The target is a Single Cache domain-containing protein: MKRFALIFLALLSSMIFPNAYADNPSDAIDMVEKGLAYVKKNSIEALIKEVNNKNPEFVKGEIYLVVRSIDGTTMAHPVNPKLIGKNMIVLPDADGKLFRKEIVEGAKSKGKGWVDYRYNNPVTKQLENKSTYYVRSGDYTLEAGIYKGN

The starting binder is a 123-residue nanobody, numbered sequentially rather than by an antibody scheme: DVQLVESGGGLVQPGGSLRLSCAASGRTISNFMSGWFRQAPGKEREFIGAILWRKGKTYYALSEKGRFTISRDNSKNTLYLQMNSLRPEDTAVYYCAASEDYSEFIPGAIDYWGQGTLVTVSS

The site centres on a target loop running from K86 to L98, where hydrophobic M88, I89, V90, L91 and P92 lead into D93, A94, D95 and G96. Target residues N80, K82, L83, F99, R100, Y119 and N120 complete it.

All structures and binding effects here are computed and would need confirming by experiment. Each design makes one mutation in the best binder so far, called the reference.

## Y102T

In the binder's CDR3, Y102 rests against target D93 and A94. If I order the Y102T variant, should I expect it to bind better or worse than the reference?

Better: predicted binding improves, and this design becomes the reference. T102 hydrogen-bonds to the backbone of target A94, and binder F105 gains contact with target L91. Either may help, though the contacts do not settle the cause.

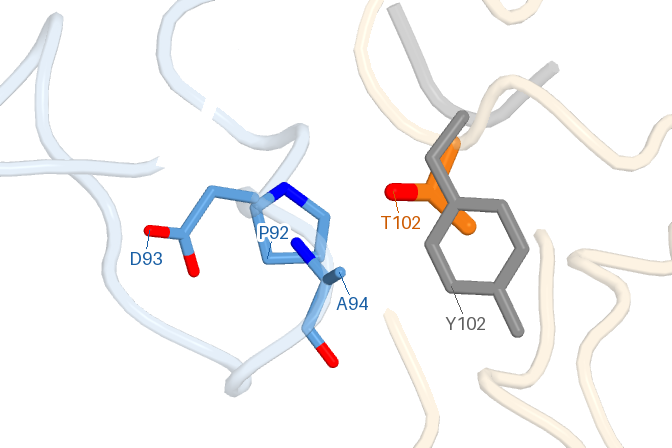
Y102T beside target P92, D93 and A94, with the old side chain gray, the new one orange and target residues blue. Only one of the repeated predictions is pictured each time, with dashes for its possible hydrogen bonds; the text goes by what most predictions agree on, which may be fewer bonds.

## Y59D

Binder Y59, in CDR2, lies against target P92 and L98 and hydrogen-bonds to the backbone of G96. Hypothetically, would Y59D make binding worse or better?

Far worse, by prediction, so Y59 stays. No reliable bound arrangement emerges. Aspartate is probably too short to replace the ring or reach the backbone, and it brings charge to a nonpolar patch.

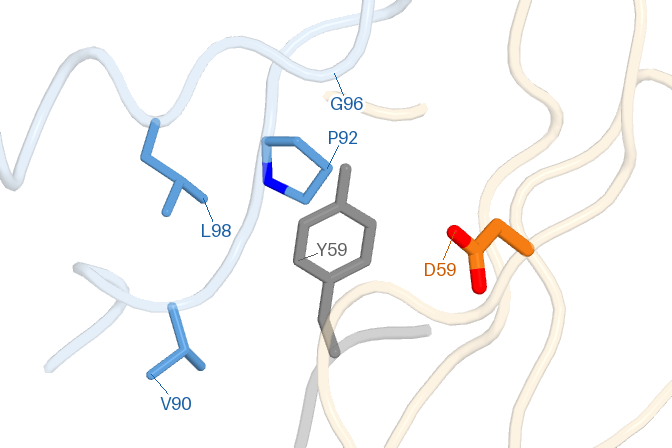
Y59D laid onto the reference pose, with target V90, P92, G96 and L98.

## L52T

Binder L52, also in CDR2, only grazes the target from D93 to G96. Would L52T be a step backward?

Yes, predicted binding worsens sharply, and leucine is kept. The variant cannot be placed on the target with confidence. Such light contacts do not explain the loss; perhaps leucine supports the neighbouring binder loops in a way the smaller, more polar threonine cannot.

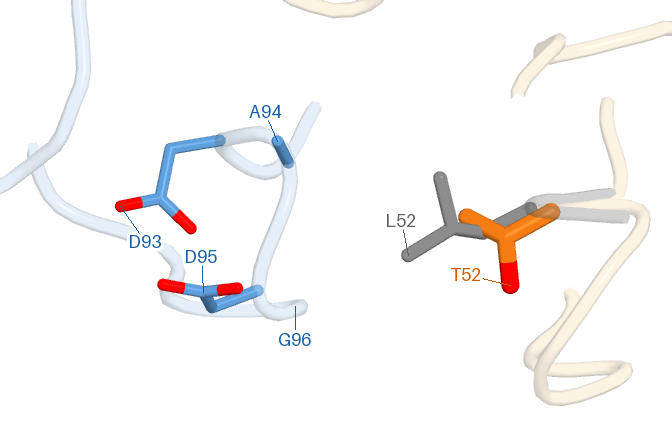
L52T overlaid on the reference pose, beside target D93, A94, D95 and G96.

## M33D

In the binder's CDR1, M33 presses against target P92. How does the M33D variant compare with the reference?

It is predicted to bind much more weakly and is set aside. There is no trustworthy model of its complex. A short, charged side chain is presumably a poor substitute for methionine against proline's nonpolar ring.

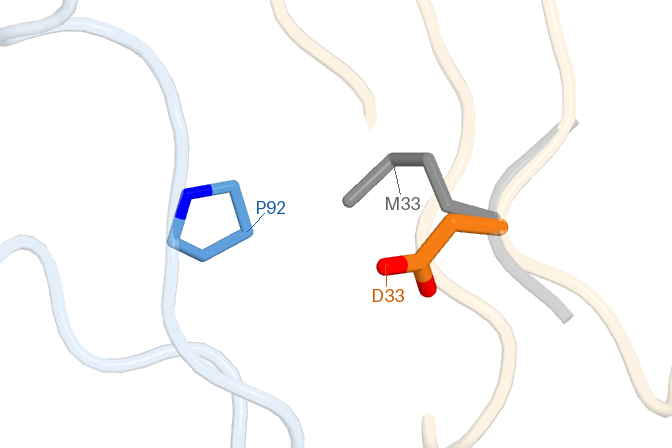
M33D placed on the reference pose, next to target P92.

## T102F

Binder T102 hydrogen-bonds to the backbone of target A94. How would you describe the impact of T102F?

Negligible, according to the prediction, so the reference keeps threonine. F102 lies against target D93 and A94, while binder D101 touches target N120 and binder S103 hydrogen-bonds to that residue's backbone. These gains may offset the lost bond. Since phenylalanine matches threonine, ring size alone seems not to explain tyrosine's poorer showing.

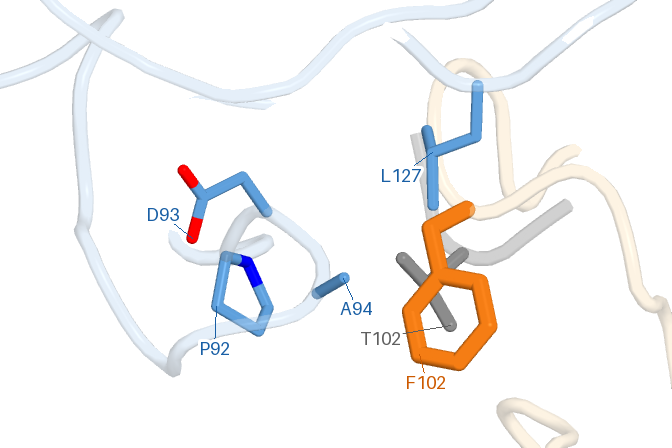
T102F with target P92, D93, A94 and L127.

## Y59N

Binder Y59 covers target P92 and L98 and bonds to the G96 backbone. Suppose I am considering ordering Y59N: is it expected to bind better or worse?

Worse: computed binding drops steeply, and the reference stands. No dependable pose is found. Asparagine is neutral and can form hydrogen bonds, so this result suggests that the ring and its reach matter, beyond any penalty for aspartate's charge.

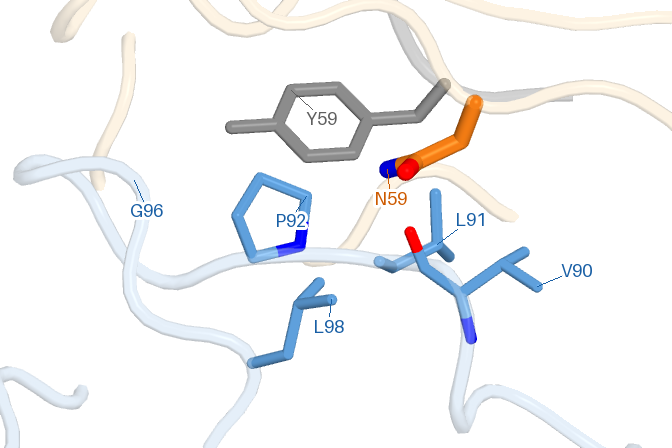
Y59N laid onto the reference pose, with target V90, L91, P92, G96 and L98.

## E104Q

In CDR3, binder E104 hydrogen-bonds to target N80 and Y119 and leans on N80 and L83. Would E104Q, in principle, weaken binding or strengthen it?

Neither, as modelled, and E104 remains. Glutamine keeps the packing but loses both hydrogen bonds. Those bonds and the negative charge apparently add little in this design, perhaps because water competes for the same polar groups.

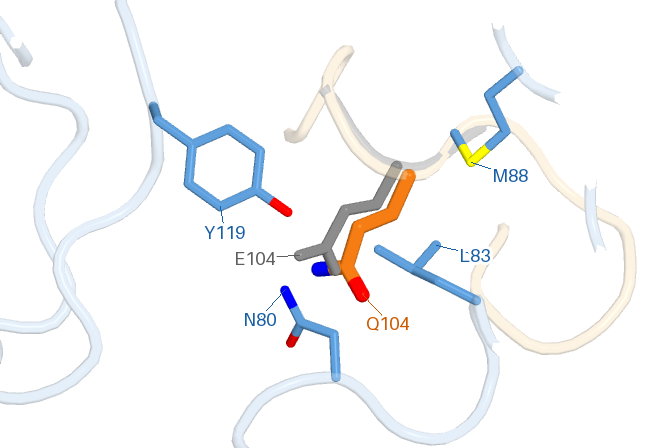
E104Q among target N80, L83, M88 and Y119.

## G108E

Binder G108, in CDR3, hydrogen-bonds through its backbone to target K82. Would G108E set the binder back?

No, it is a large predicted step forward and becomes the reference. E108 lies along target K82 and forms a salt bridge with target K86, which loses its bridge to binder E44. Among other adjustments, binder L52 replaces K55 in packing against target D95. An acid reaching toward two lysines is a plausible source of the gain.

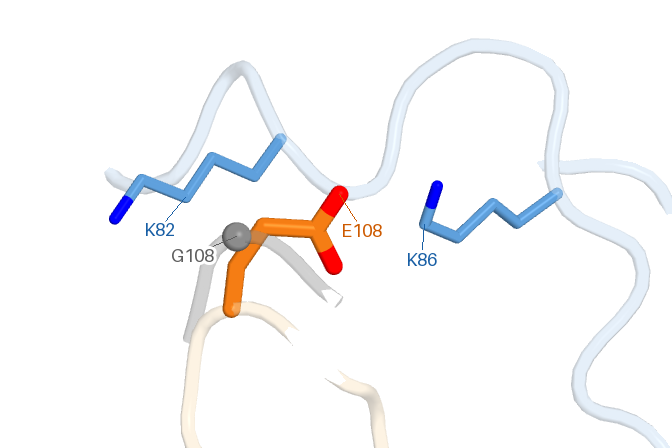
G108E beside target K82 and K86.

## E108D

Binder E108 now touches target K82 and pairs with K86. How does the E108D variant fare against the new reference?

Its modelled binding is much weaker, so glutamate stays. D108 still touches target K82, but the salt bridge disappears and contacts along the target's central loop rearrange. Aspartate has the same charge and is one carbon shorter, which suggests that reach matters here.

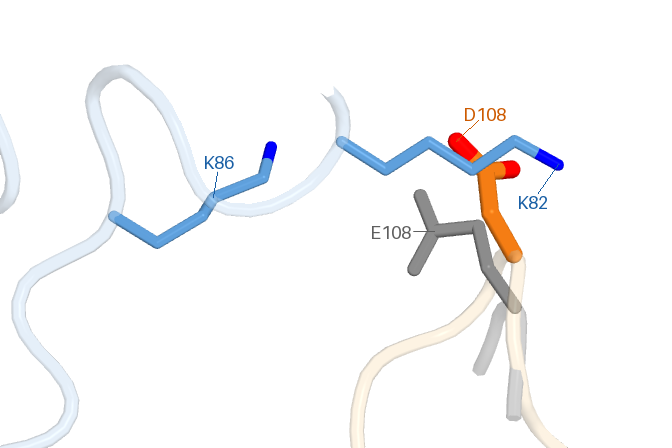
E108D beside target K82 and K86.

## I106L

In CDR3, binder I106 sits against target K86 and M88. What impact would I106L have?

A negative one, the prediction says, and isoleucine is retained. Leucine touches the same two residues, but binder T102 and S103 rearrange their contacts with target P92, D93 and A94. Moving the side chain's branch point may alter how CDR3 is seated.

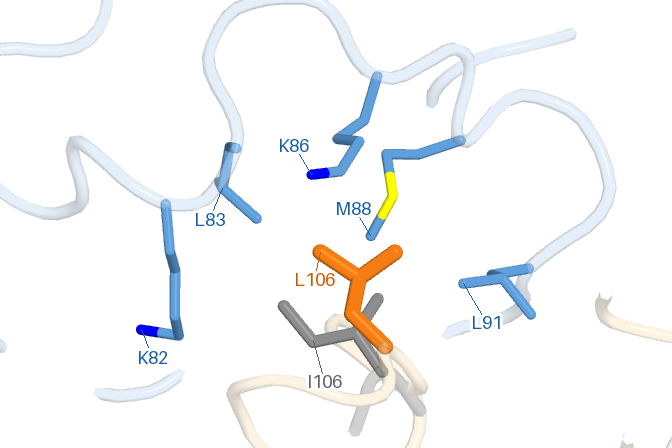
I106L with target K82, L83, K86, M88 and L91.

## E108Y

Binder E108 packs along target K82 and forms a salt bridge with K86. Before I order E108Y, is it predicted to bind better or worse?

Much worse: computed binding falls, and the mutation is dropped. The model finds no convincing placement. Tyrosine has length but no negative charge, so it probably forfeits the lysine pairing while adding awkward bulk.

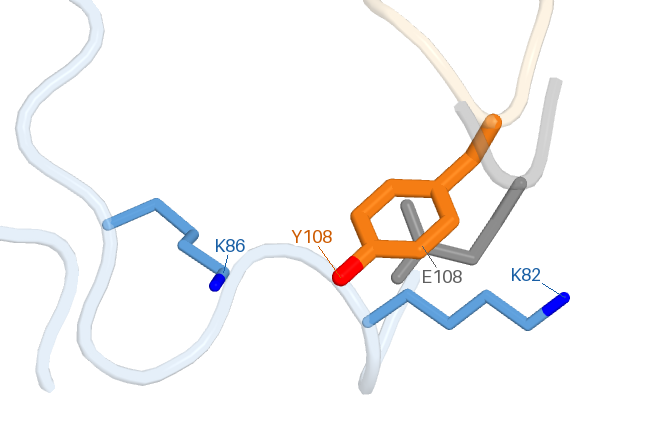
E108Y near target K82 and K86.

## M33K

Binder M33 contacts target P92. If M33K were made, would it hurt binding or help?

It is predicted to hurt considerably, so methionine stays. K33 makes no stable target contact, and the binder shifts. Binder E104 gains a salt bridge with target R100, but hydrogen bonds to the target's A94 and D95 backbone are lost. With both charges faring badly, position 33 appears to need a nonpolar side chain.

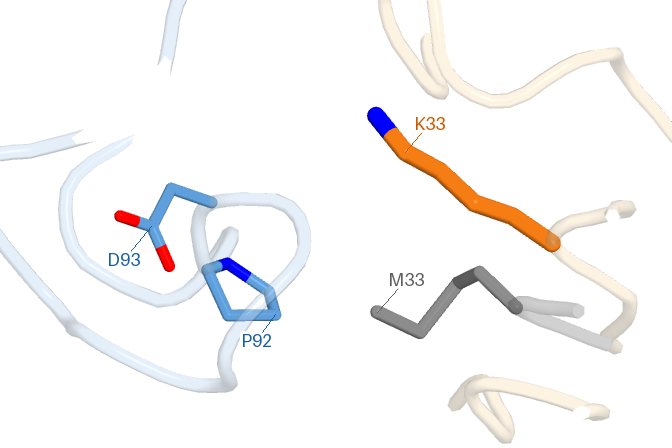
M33K near target P92 and D93.

## T102P

In the reference, binder T102 shares a backbone-to-backbone hydrogen bond with target A94. Would T102P be a step backward?

No, it is a predicted step forward, and this design becomes the reference. P102 nestles against target D93 and A94. Binder S103 trades its contacts with those residues for a backbone hydrogen bond with target P92 and packing against F99. Proline restricts the backbone and may hold CDR3 in a shape that suits the target loop.

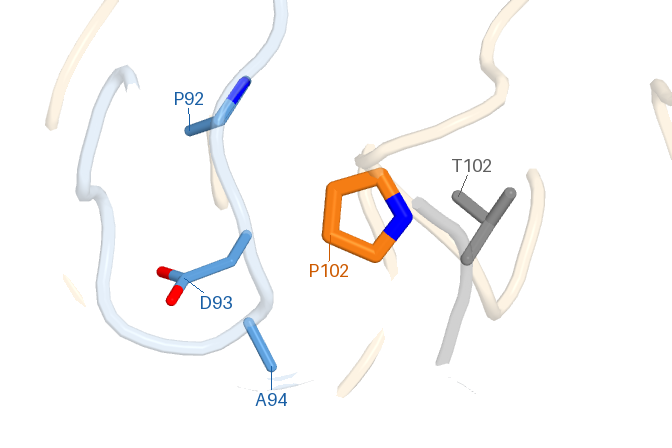
T102P with target P92, D93 and A94, the old binder laid onto the new pose.

## Y59R

Binder Y59 touches target P92, G96 and L98 and still bonds to the G96 backbone. How does Y59R compare with the reference?

It is expected to bind far more weakly and is not kept. Its position on the target is uncertain. Arginine is long and donates hydrogen bonds, but a flexible, charged chain probably cannot cover this patch as the aromatic ring does.

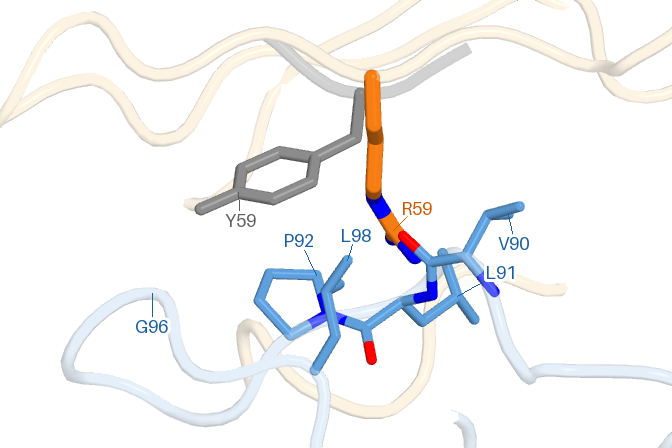
Y59R overlaid on the reference pose, with target V90, L91, P92, G96 and L98.

## I106M

Binder I106 still rests on target K86 and M88. How would you describe the effect of I106M?

Strongly negative, as computed, so isoleucine stays. No well-defined complex results. Methionine, like leucine, is hydrophobic, which suggests that this position depends on isoleucine's compact shape, branched close to the backbone.

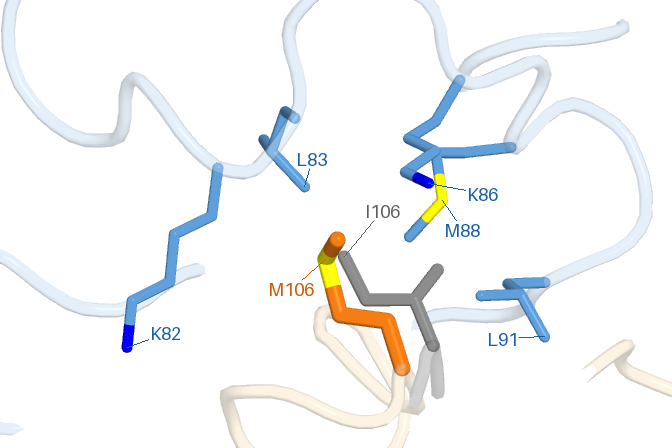
I106M with target K82, L83, K86, M88 and L91.

## F105H

In CDR3, binder F105 lies against target L91. I am weighing an order for F105H: should it bind better or worse?

Worse: predicted binding drops sharply, and phenylalanine is kept. H105 hydrogen-bonds to the backbone of target P92, and the binder shifts. Binder K57 gains a salt bridge with target D95, but binder M33 and Y59 both lose their packing on target P92. The more polar ring probably gives up a hydrophobic anchor.

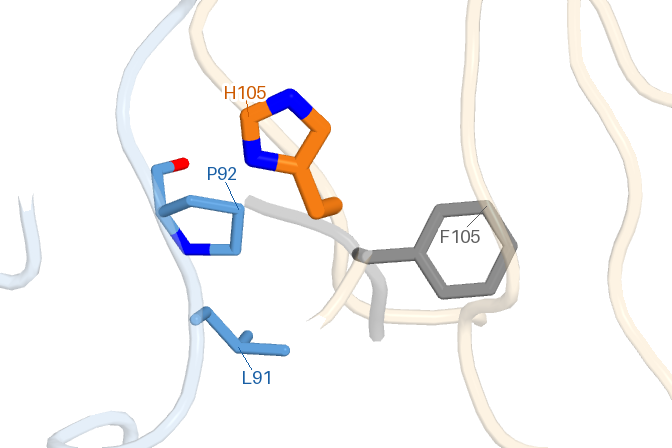
F105H beside target L91 and P92.

## What does this target want from a binder?

The best design carries Y102P, reached by way of threonine, and G108E, and is predicted to bind far better than the start: DVQLVESGGGLVQPGGSLRLSCAASGRTISNFMSGWFRQAPGKEREFIGAILWRKGKTYYALSEKGRFTISRDNSKNTLYLQMNSLRPEDTAVYYCAASEDPSEFIPEAIDYWGQGTLVTVSS

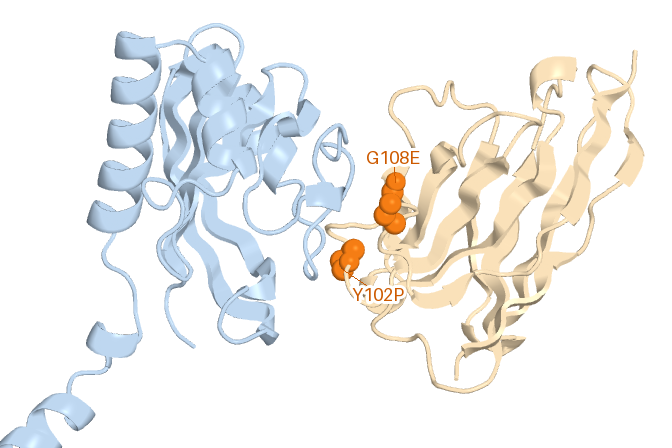
The final complex, with the target pale blue, the binder pale orange and the side chains that differ from the start as orange spheres.

The predictions favor nonpolar cover for the target's central loop. On the binder, that means methionine at 33 against target P92, phenylalanine at 105 against target L91, and isoleucine at 106 against target K86 and M88. Tyrosine at 59 supplies both a ring and a hydrogen bond to the target's G96 backbone, and leucine at 52 is worth keeping despite its sparse contacts.

They also favor proline at binder position 102 and glutamate at 108, which has the charge and length to pair with target K86. Position 104 accepts glutamine in the one design that tests it. The changes they disfavor are charge at 33, threonine at 52, loss of the ring at 59, a polar ring at 105, reshaping of 106, and a shorter acid or a neutral ring at 108.